Mutating a nanobody against an Alkalicoccus KTSC domain-containing protein

The binder covered a helical face of the target, a KTSC domain-containing protein from Alkalicoccus, and reached across to its N-terminal strand and the following loop. All structures and outcomes here were computed, and none was confirmed by experiment.

Target: MEWTNLHSGKFQRIGYDAEIKQLHVKLHDGRYIIFYEVRESDYVGMFSSSNMNDYFDTNIRGRFPEEEVYSRSSENEA

Starting nanobody: QVQLVETGGGLVQAGGSLRLSCVASGGSFDIYIMGWFRQAPGKERDFVAGIVIRSGSTYYQDSVKGRFTISRDNAKNTVYLQMNSLKPEDTAVYYCKAEARSRYNADLFEFVWGRGTLVTVSS

A model of the two together, with the target as the first chain:
């Protein structure tokens, strides 16, 4: 899994693996979401877009099977 | 710190061709995608073409499909944009962009831009 860390917008880290077609997204609020069946062309849209947050919300969220992974870090559990 | 340098811009008559080059340099880095954007006066910077470095997969804006070809030379950390059948509408400053990670920077990622190269297509 190759990760790209982001310093602006809502994304802390993004990882994409073309062989298994998975997009992994870590948000600054601590949420970790896995998107399945994401083609390489869909991920390249994040590179090519003028606004990555808008592209994600419009073209990724709700358009692919997704699973939120519960974190076991202190950030998410007391 | 990774740097991108574009070359190959200039003045060309409509119907002509140009080849742009973008060389990535500056220490240790990993690059996933490289591509070209362009900005005409008074307009936003728009995507033109991109290439995934490891796979060689290419992506094009519809308006350049069939006329422009992006390619790579991984040994030289270079991508090329061959521009054929140029039109006055292609006049813009062309910028190289990369999705890169620097091993010496506290930041774990960056989108890196070149300084741009001017392409002018006369009618």
């Amino acid at each position: 899994m190759e990760w790209t860390n982001l310093h602006s917008g809502k994304f802390q880290r993004i990882g994409y693996d073309a062989e298994i077609k998975q997009l992994h997204v870590k948000l600054h609020d601590g949420r970790y979401i896995i998107f399945y069946e994401v083609r390489e062309s869909d991920y390249v849209g994040m590179f090519s877009s003028s606004n990555m947050n808008d592209y994600f919300d419009t073209n990724i969220r709700g358009r692919f099977p997704e699973e939120e992974v519960y974190s076991r870090s202190s950030e998410n559990e007391a | 710190q990774v740097q991108l340098v574009e070359t190959g811009g200039g003045l060309v008559q409509a119907g002509g061709s140009l080849r742009l080059s973008c060389v990535a340099s500056g220490g240790s880095f990993d690059i996933y995608i490289m591509g070209w954007f362009r900005q005409a006066p008074g307009k936003e910077r728009d995507f033109v073409a991109g290439i995934v470095i490891r796979s060689g997969s290419t992506y094009y804006q519809d308006s350049v499909k069939g006329r422009f070809t992006i390619s790579r030379d991984n040994a030289k950390n270079t991508v090329y944009l061959q521009m054929n059948s140029l039109k006055p509408e292609d006049t813009a400053v062309y910028y190289c962009k990369a999705e890169a990670r620097s091993r010496y920077n506290a930041d774990l990622f960056e989108f890196v831009w070149g300084r741009g190269t001017l392409v002018t297509v006369s009618s």

Residues are numbered sequentially along each chain, not by an antibody scheme. Mutations always refer to the binder, and each variant was built on and compared with the parent, the best design up to that point.

Variant 1. G35S/D107W changed CDR1 Gly35, which grazed target Phe47, and CDR3 Asp107, which had no steady contact. It was a weaker predicted hit than the parent. No reliable pose emerged. Even serine may crowd the space that glycine leaves beside Phe47, though the bulky tryptophan could equally be responsible.

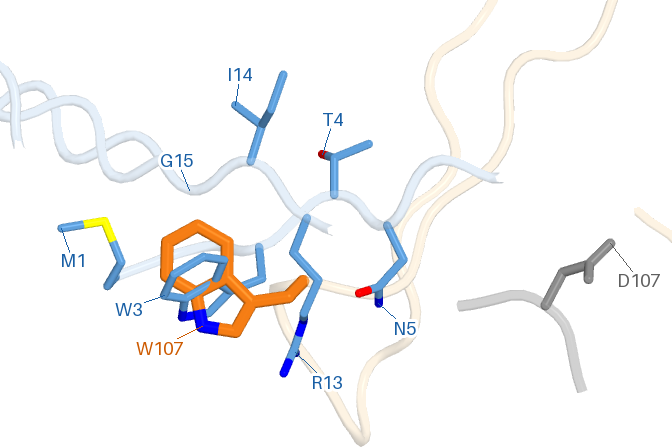
D107W laid onto the parent's pose near target Trp3, Asn5 and Arg13, with the old side chain gray, the new one orange and target residues blue. Dashes in these pictures mark polar contacts in a single prediction; the text follows the consensus of the predictions, so the two can differ.

Variant 2. V52Y/K97M replaced CDR2 Val52, which rested against target Glu40, and CDR3 Lys97, which lay on target Phe47 and hydrogen-bonded to its backbone. The predicted outcome was a loss, and the binder's placement became uncertain. Methionine keeps much of lysine's length but lacks its hydrogen-bonding amine, and tyrosine may have been too large.

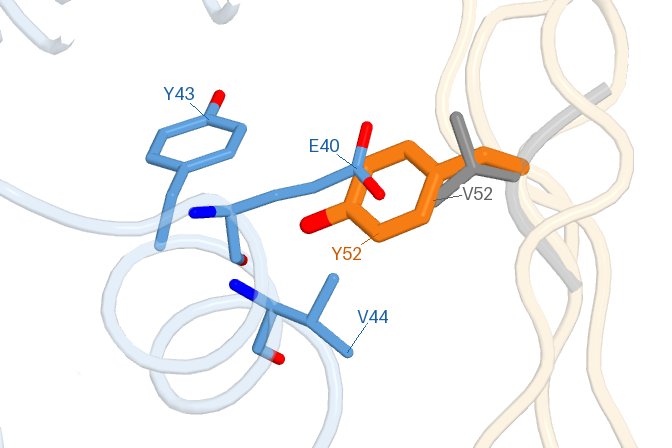
V52Y laid onto the parent's pose beside target Glu40, Tyr43 and Val44.

Variant 3. Y32L/G35V/R101H altered CDR1 Tyr32, which leaned on target Tyr43, along with Gly35 and Arg101, which brushed target Phe47 and Glu2 respectively. Against the parent, it lost on predicted affinity. With no trustworthy pose, the missing aromatic ring at 32 and crowding at 35 were both possible causes.

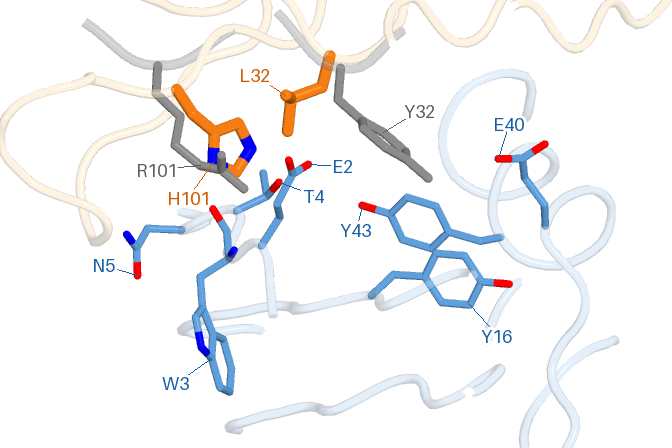
Y32L and R101H laid onto the parent's pose near target Glu2, Tyr16 and Tyr43.

Variant 4. In I33T/V52L/F109L, CDR1 Ile33 had touched target Val44 and Phe47, Val52 had touched target Glu40, and CDR3 Phe109 had covered target Thr4 and Leu6. The variant showed poorer modelled binding and could not be placed with confidence. Smaller side chains at 33 and 109 plausibly gave up nonpolar contact.

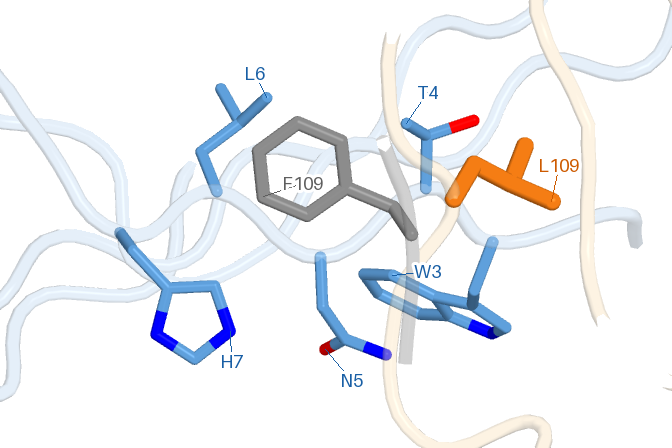
F109L laid onto the parent's pose near target Thr4 and Leu6.

Variant 5. K97L/D107T/F109W changed Lys97 on target Phe47, the noncontacting Asp107, and Phe109 on target Thr4 and Leu6. Introducing these mutations lowered predicted affinity and left the pose unresolved. Leucine cannot supply lysine's side-chain hydrogen bond, and tryptophan may not fit where phenylalanine did.

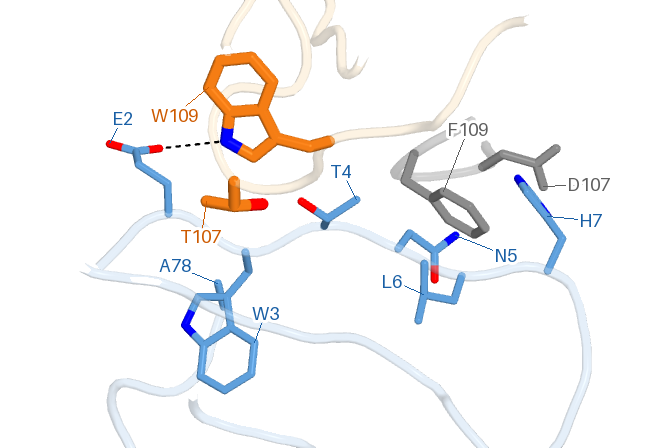
F109W and D107T with target residues Glu2 through His7.

Variant 6. K97P/A98V/F109R replaced Lys97 and Phe109 again, with their contacts to target Phe47, Thr4 and Leu6, plus Ala98, which just reached target Phe47. This binder was a weaker computed hit, with no dependable pose. Proline may have distorted the base of CDR3, while arginine brought charge to a partly nonpolar patch.

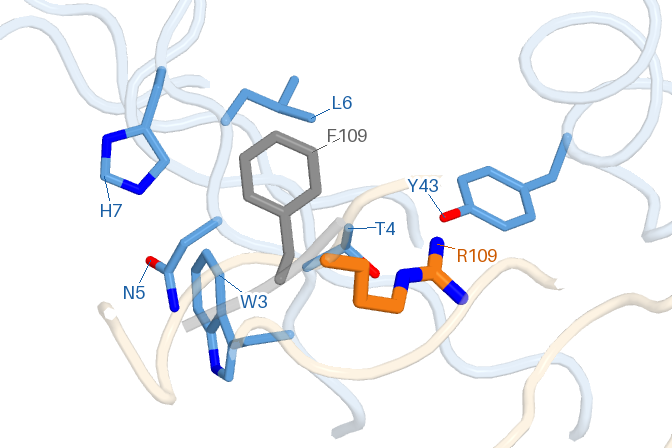
F109R laid onto the parent's pose near target Thr4, Leu6 and His7.

Variant 7. G35N/Y59Q/F109Q changed Gly35 beside target Phe47, Phe109 over target Thr4 and Leu6, and CDR2 Tyr59, which hydrogen-bonded to target Glu40 and lay against Ser41 and Val44. The predicted result was a loss, without a settled binding mode. Flexible, polar glutamines were probably poor substitutes for flat rings.

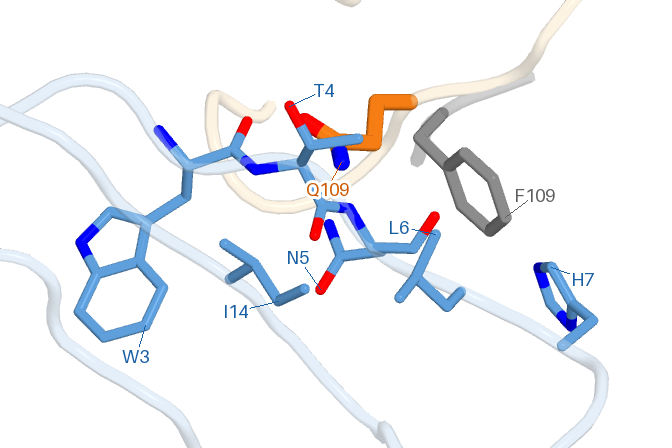
F109Q laid onto the parent's pose near target Thr4, Asn5 and Leu6.

Variant 8. I33D/L108F replaced Ile33, on target Val44 and Phe47, and CDR3 Leu108, on target Asn5. It lost to the parent on predicted affinity, and its pose was unreliable. Burying a carboxylate against nonpolar side chains is costly, which makes aspartate the likelier cause, though it was not tested alone.

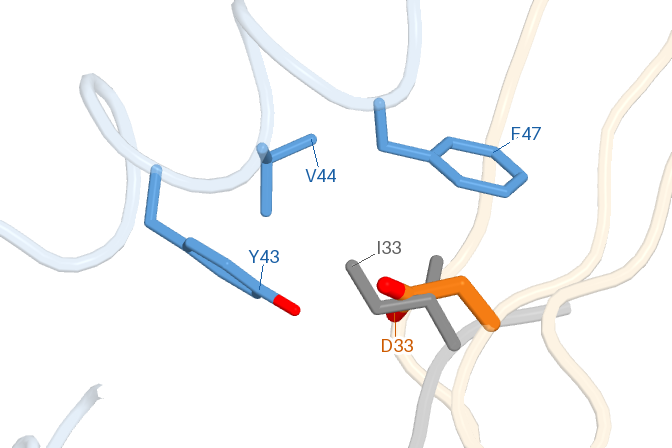
I33D beside target Tyr43, Val44 and Phe47.

Variant 9. S57G/Y59M/R101S changed Ser57 and Tyr59, both hydrogen-bonded to target Glu40, and Arg101, at the fringe of target Glu2. The variant showed poorer predicted binding and no convincing pose. Neither glycine nor methionine has a hydroxyl, so Glu40 presumably lost its partners.

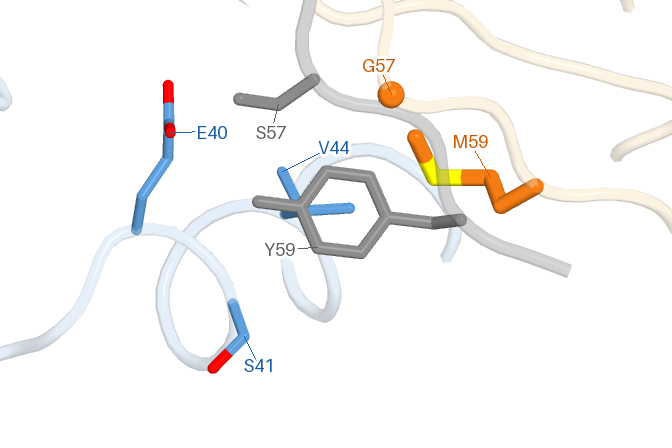
Y59M and S57G near target Glu40, Ser41 and Val44.

Variant 10. Y32F/F109Y removed a hydroxyl from the ring touching target Tyr43 and added one to the ring touching target Thr4 and Leu6. Introducing the pair raised predicted affinity greatly, and this became the parent. Phe32 kept target Tyr43 and also reached Glu2. Tyr109 lay along target Glu2, Trp3 and Thr4, forming backbone-to-backbone hydrogen bonds with Trp3 and Asn5. Binder Leu108 gained contact with target Trp3, and binder Glu110 hydrogen-bonded to target His7. CDR3 appeared to pair with the target's strand like an added edge of a sheet, which may explain the gain, though neither mutation can be credited alone.

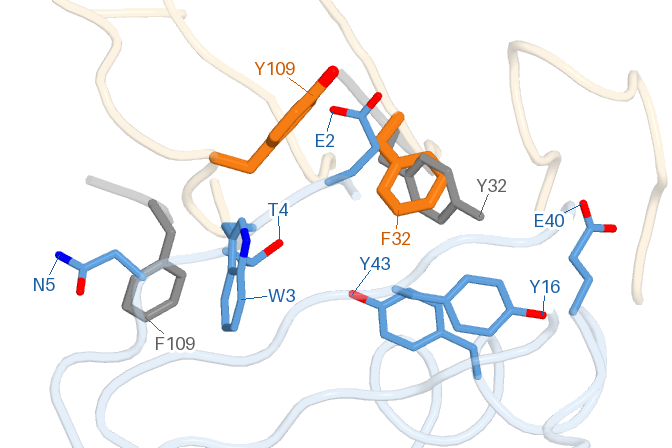
F109Y and Y32F with target Glu2, Trp3, Thr4, Asn5 and Tyr43.

Variant 11. I33F/K97F replaced Ile33, now against target Tyr43 and Phe47, and Lys97, still bonded to the backbone of target Phe47. The binder was a far weaker predicted hit, and the pose became doubtful. The added rings probably crowded Phe47, and the amine was gone too.

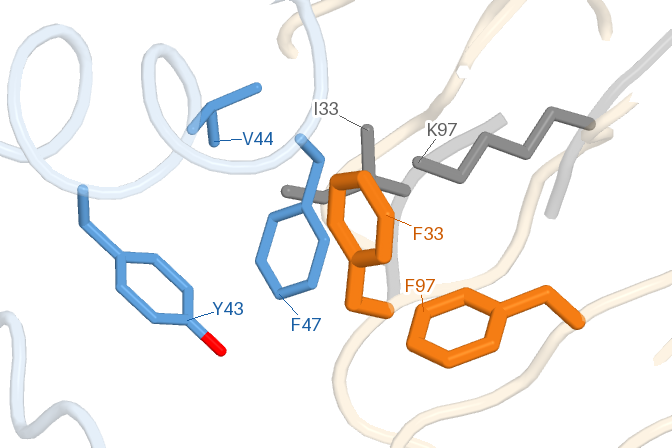
I33F and K97F around target Tyr43, Val44 and Phe47.

Variant 12. I33V/A98Y shortened Ile33, on target Tyr43 and Phe47, and enlarged Ala98, at the edge of target Phe47. The computed outcome was a large loss, with no credible pose. Valine may have loosened the packing, or tyrosine may have found too little room.

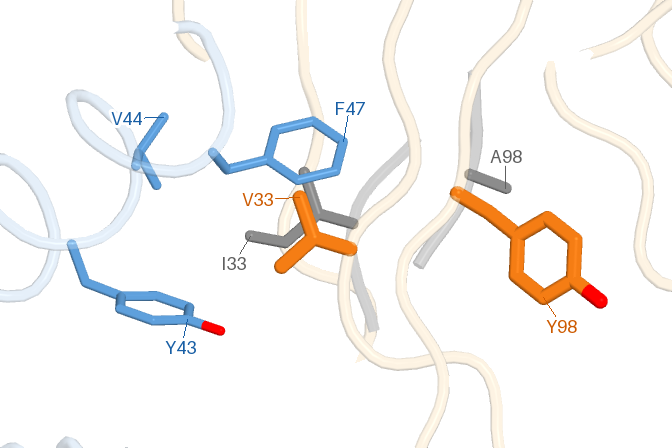
I33V and A98Y near target Tyr43, Val44 and Phe47.

Variant 13. F29I/N105R/D107P changed Phe29 in CDR1 and Asn105 and Asp107 in CDR3, none of which touched the target steadily. It won on predicted affinity and became the parent, retaining Y32F/F109Y. The new residues made no steady contact either, so contacts do not explain the gain. Proline might have stiffened the loop just before the paired segment.

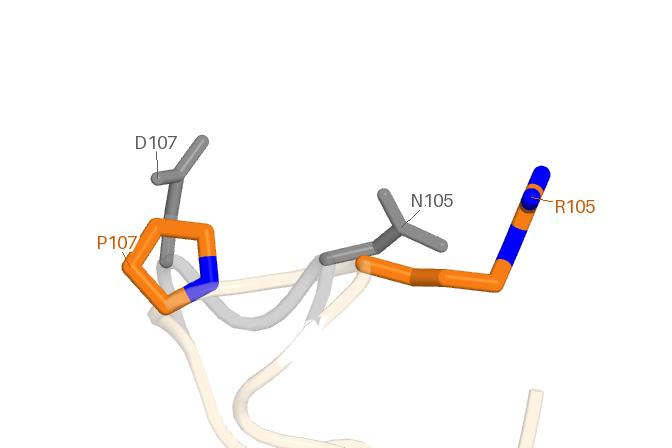
D107P and N105R, with no target residue close enough to draw.

Variant 14. R54S/S102D replaced CDR2 Arg54, which formed a salt bridge with target Glu2, and the noncontacting CDR3 Ser102. The variant showed essentially unchanged predicted binding, and the parent stayed. Neither new residue engaged the target, suggesting that the salt bridge contributed little, as is common for charge pairs exposed to water.

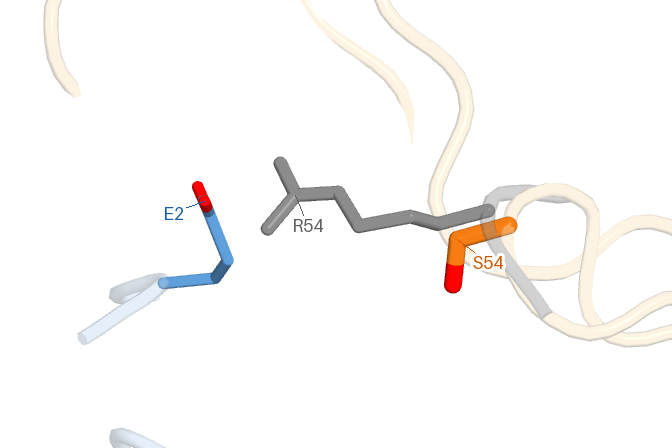
R54S near target Glu2.

Variant 15. I53S/S102D changed CDR2 Ile53 and Ser102, both without steady target contacts. Introducing them kept predicted affinity about level, and they were not carried forward. The replacements also stayed clear of the target, which probably explains the tolerance.

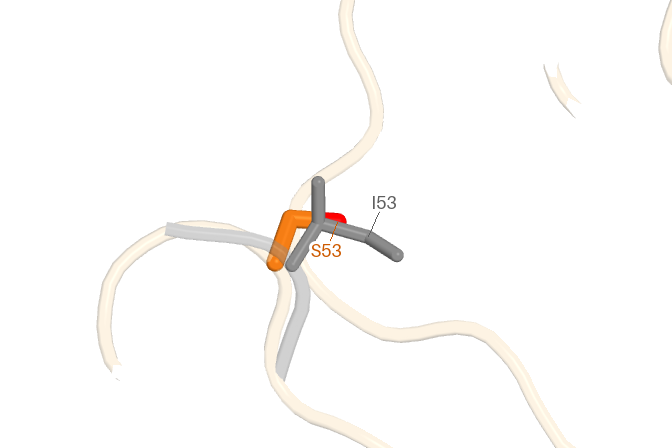
I53S, with no target residue within drawing range.

Variant 16. L108V/Y109T shrank Leu108, which touched target Trp3, Asn5 and Arg13, and Tyr109, which paired with the target's strand and hydrogen-bonded to its Glu2. This was a weaker predicted hit. The pose shifted: Val108 had no steady contact, while Thr109 and binder Arg101 bonded to the backbones of target Ile14 and Tyr16 respectively. The strand pairing disappeared, as did the contacts of binder Phe32 and Arg54 with target Glu2 and the bond from binder Glu110 to target Asn5. The larger side chains had probably held CDR3 in register.

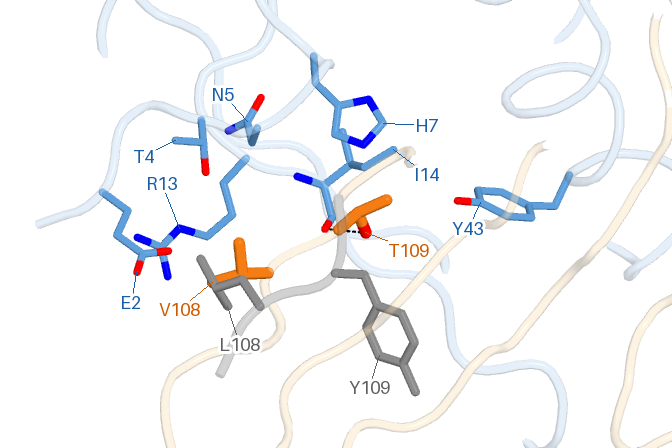
Y109T and L108V near target Glu2, Asn5, Arg13 and Ile14.

Variant 17. K97F/Y109W/E110R replaced Lys97 on target Phe47, Tyr109 along the target's strand, and Glu110, which hydrogen-bonded to target Asn5 and His7. The predicted outcome was a heavy loss, and no pose could be trusted. Losing the amine, enlarging the ring and reversing a charge probably disturbed both the helix and strand contacts.

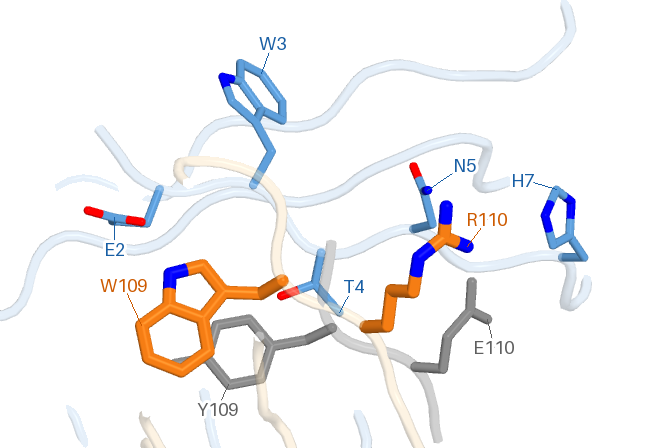
Y109W and E110R with target Glu2, Trp3, Asn5 and His7.

Variant 18. I53S/S102D/R103V changed Ile53, Ser102 and CDR3 Arg103, all lacking steady target contacts. It roughly tied on predicted affinity, and the parent remained. The new side chains also made no lasting contact, so adding R103V to the mutations of variant 15 seemed neutral.

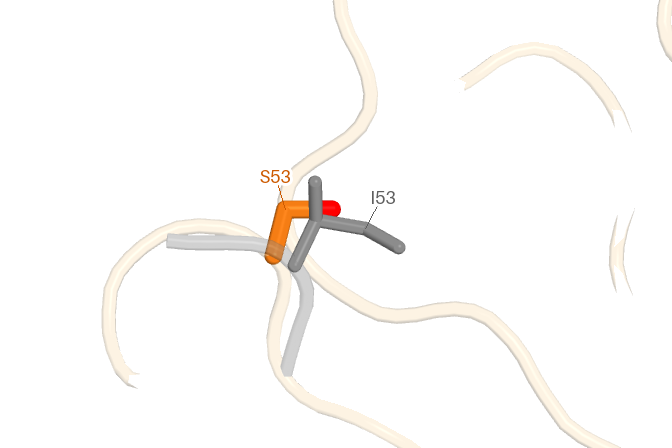
I53S in the triple variant, with no target residue near enough to show.

The best design was variant 13, F29I/Y32F/N105R/D107P/F109Y, with a confidently modelled interface and far better predicted binding than the start.

Final nanobody: QVQLVETGGGLVQAGGSLRLSCVASGGSIDIFIMGWFRQAPGKERDFVAGIVIRSGSTYYQDSVKGRFTISRDNAKNTVYLQMNSLKPEDTAVYYCKAEARSRYRAPLYEFVWGRGTLVTVSS

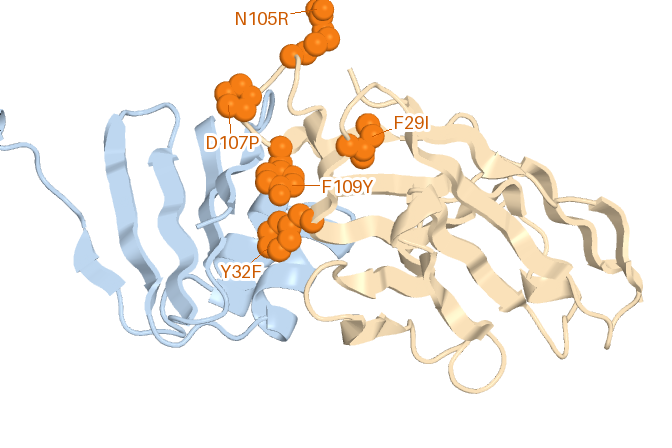
The final complex, with the target pale blue, the binder pale orange and side chains that differ from the start as orange spheres.

On the target's helical face, the predictions favor nonpolar packing around Tyr43, Val44 and Phe47, supplied by binder Phe32, Ile33, Phe37 and Phe111. They also favor lysine at binder position 97 for the target's Phe47 backbone, glutamate at 99 for its Thr4 and Tyr43, and hydroxyls from binder Ser55, Ser57 and Tyr59 for its Glu40. Along the target's N-terminal strand, they favor backbone pairing through binder Tyr109, flanked by Leu108 against target Trp3 and Glu110 bonded to target Asn5 and His7.

Binder positions 53, 54, 102 and 103 looked tolerant. The predictions argue against enlarging binder Gly35 or Ala98, replacing Ile33 or Lys97, stripping the hydroxyls around target Glu40, or putting anything much smaller or larger than tyrosine at 109. Because mutations always came in combination, these warnings about single positions remain inferences.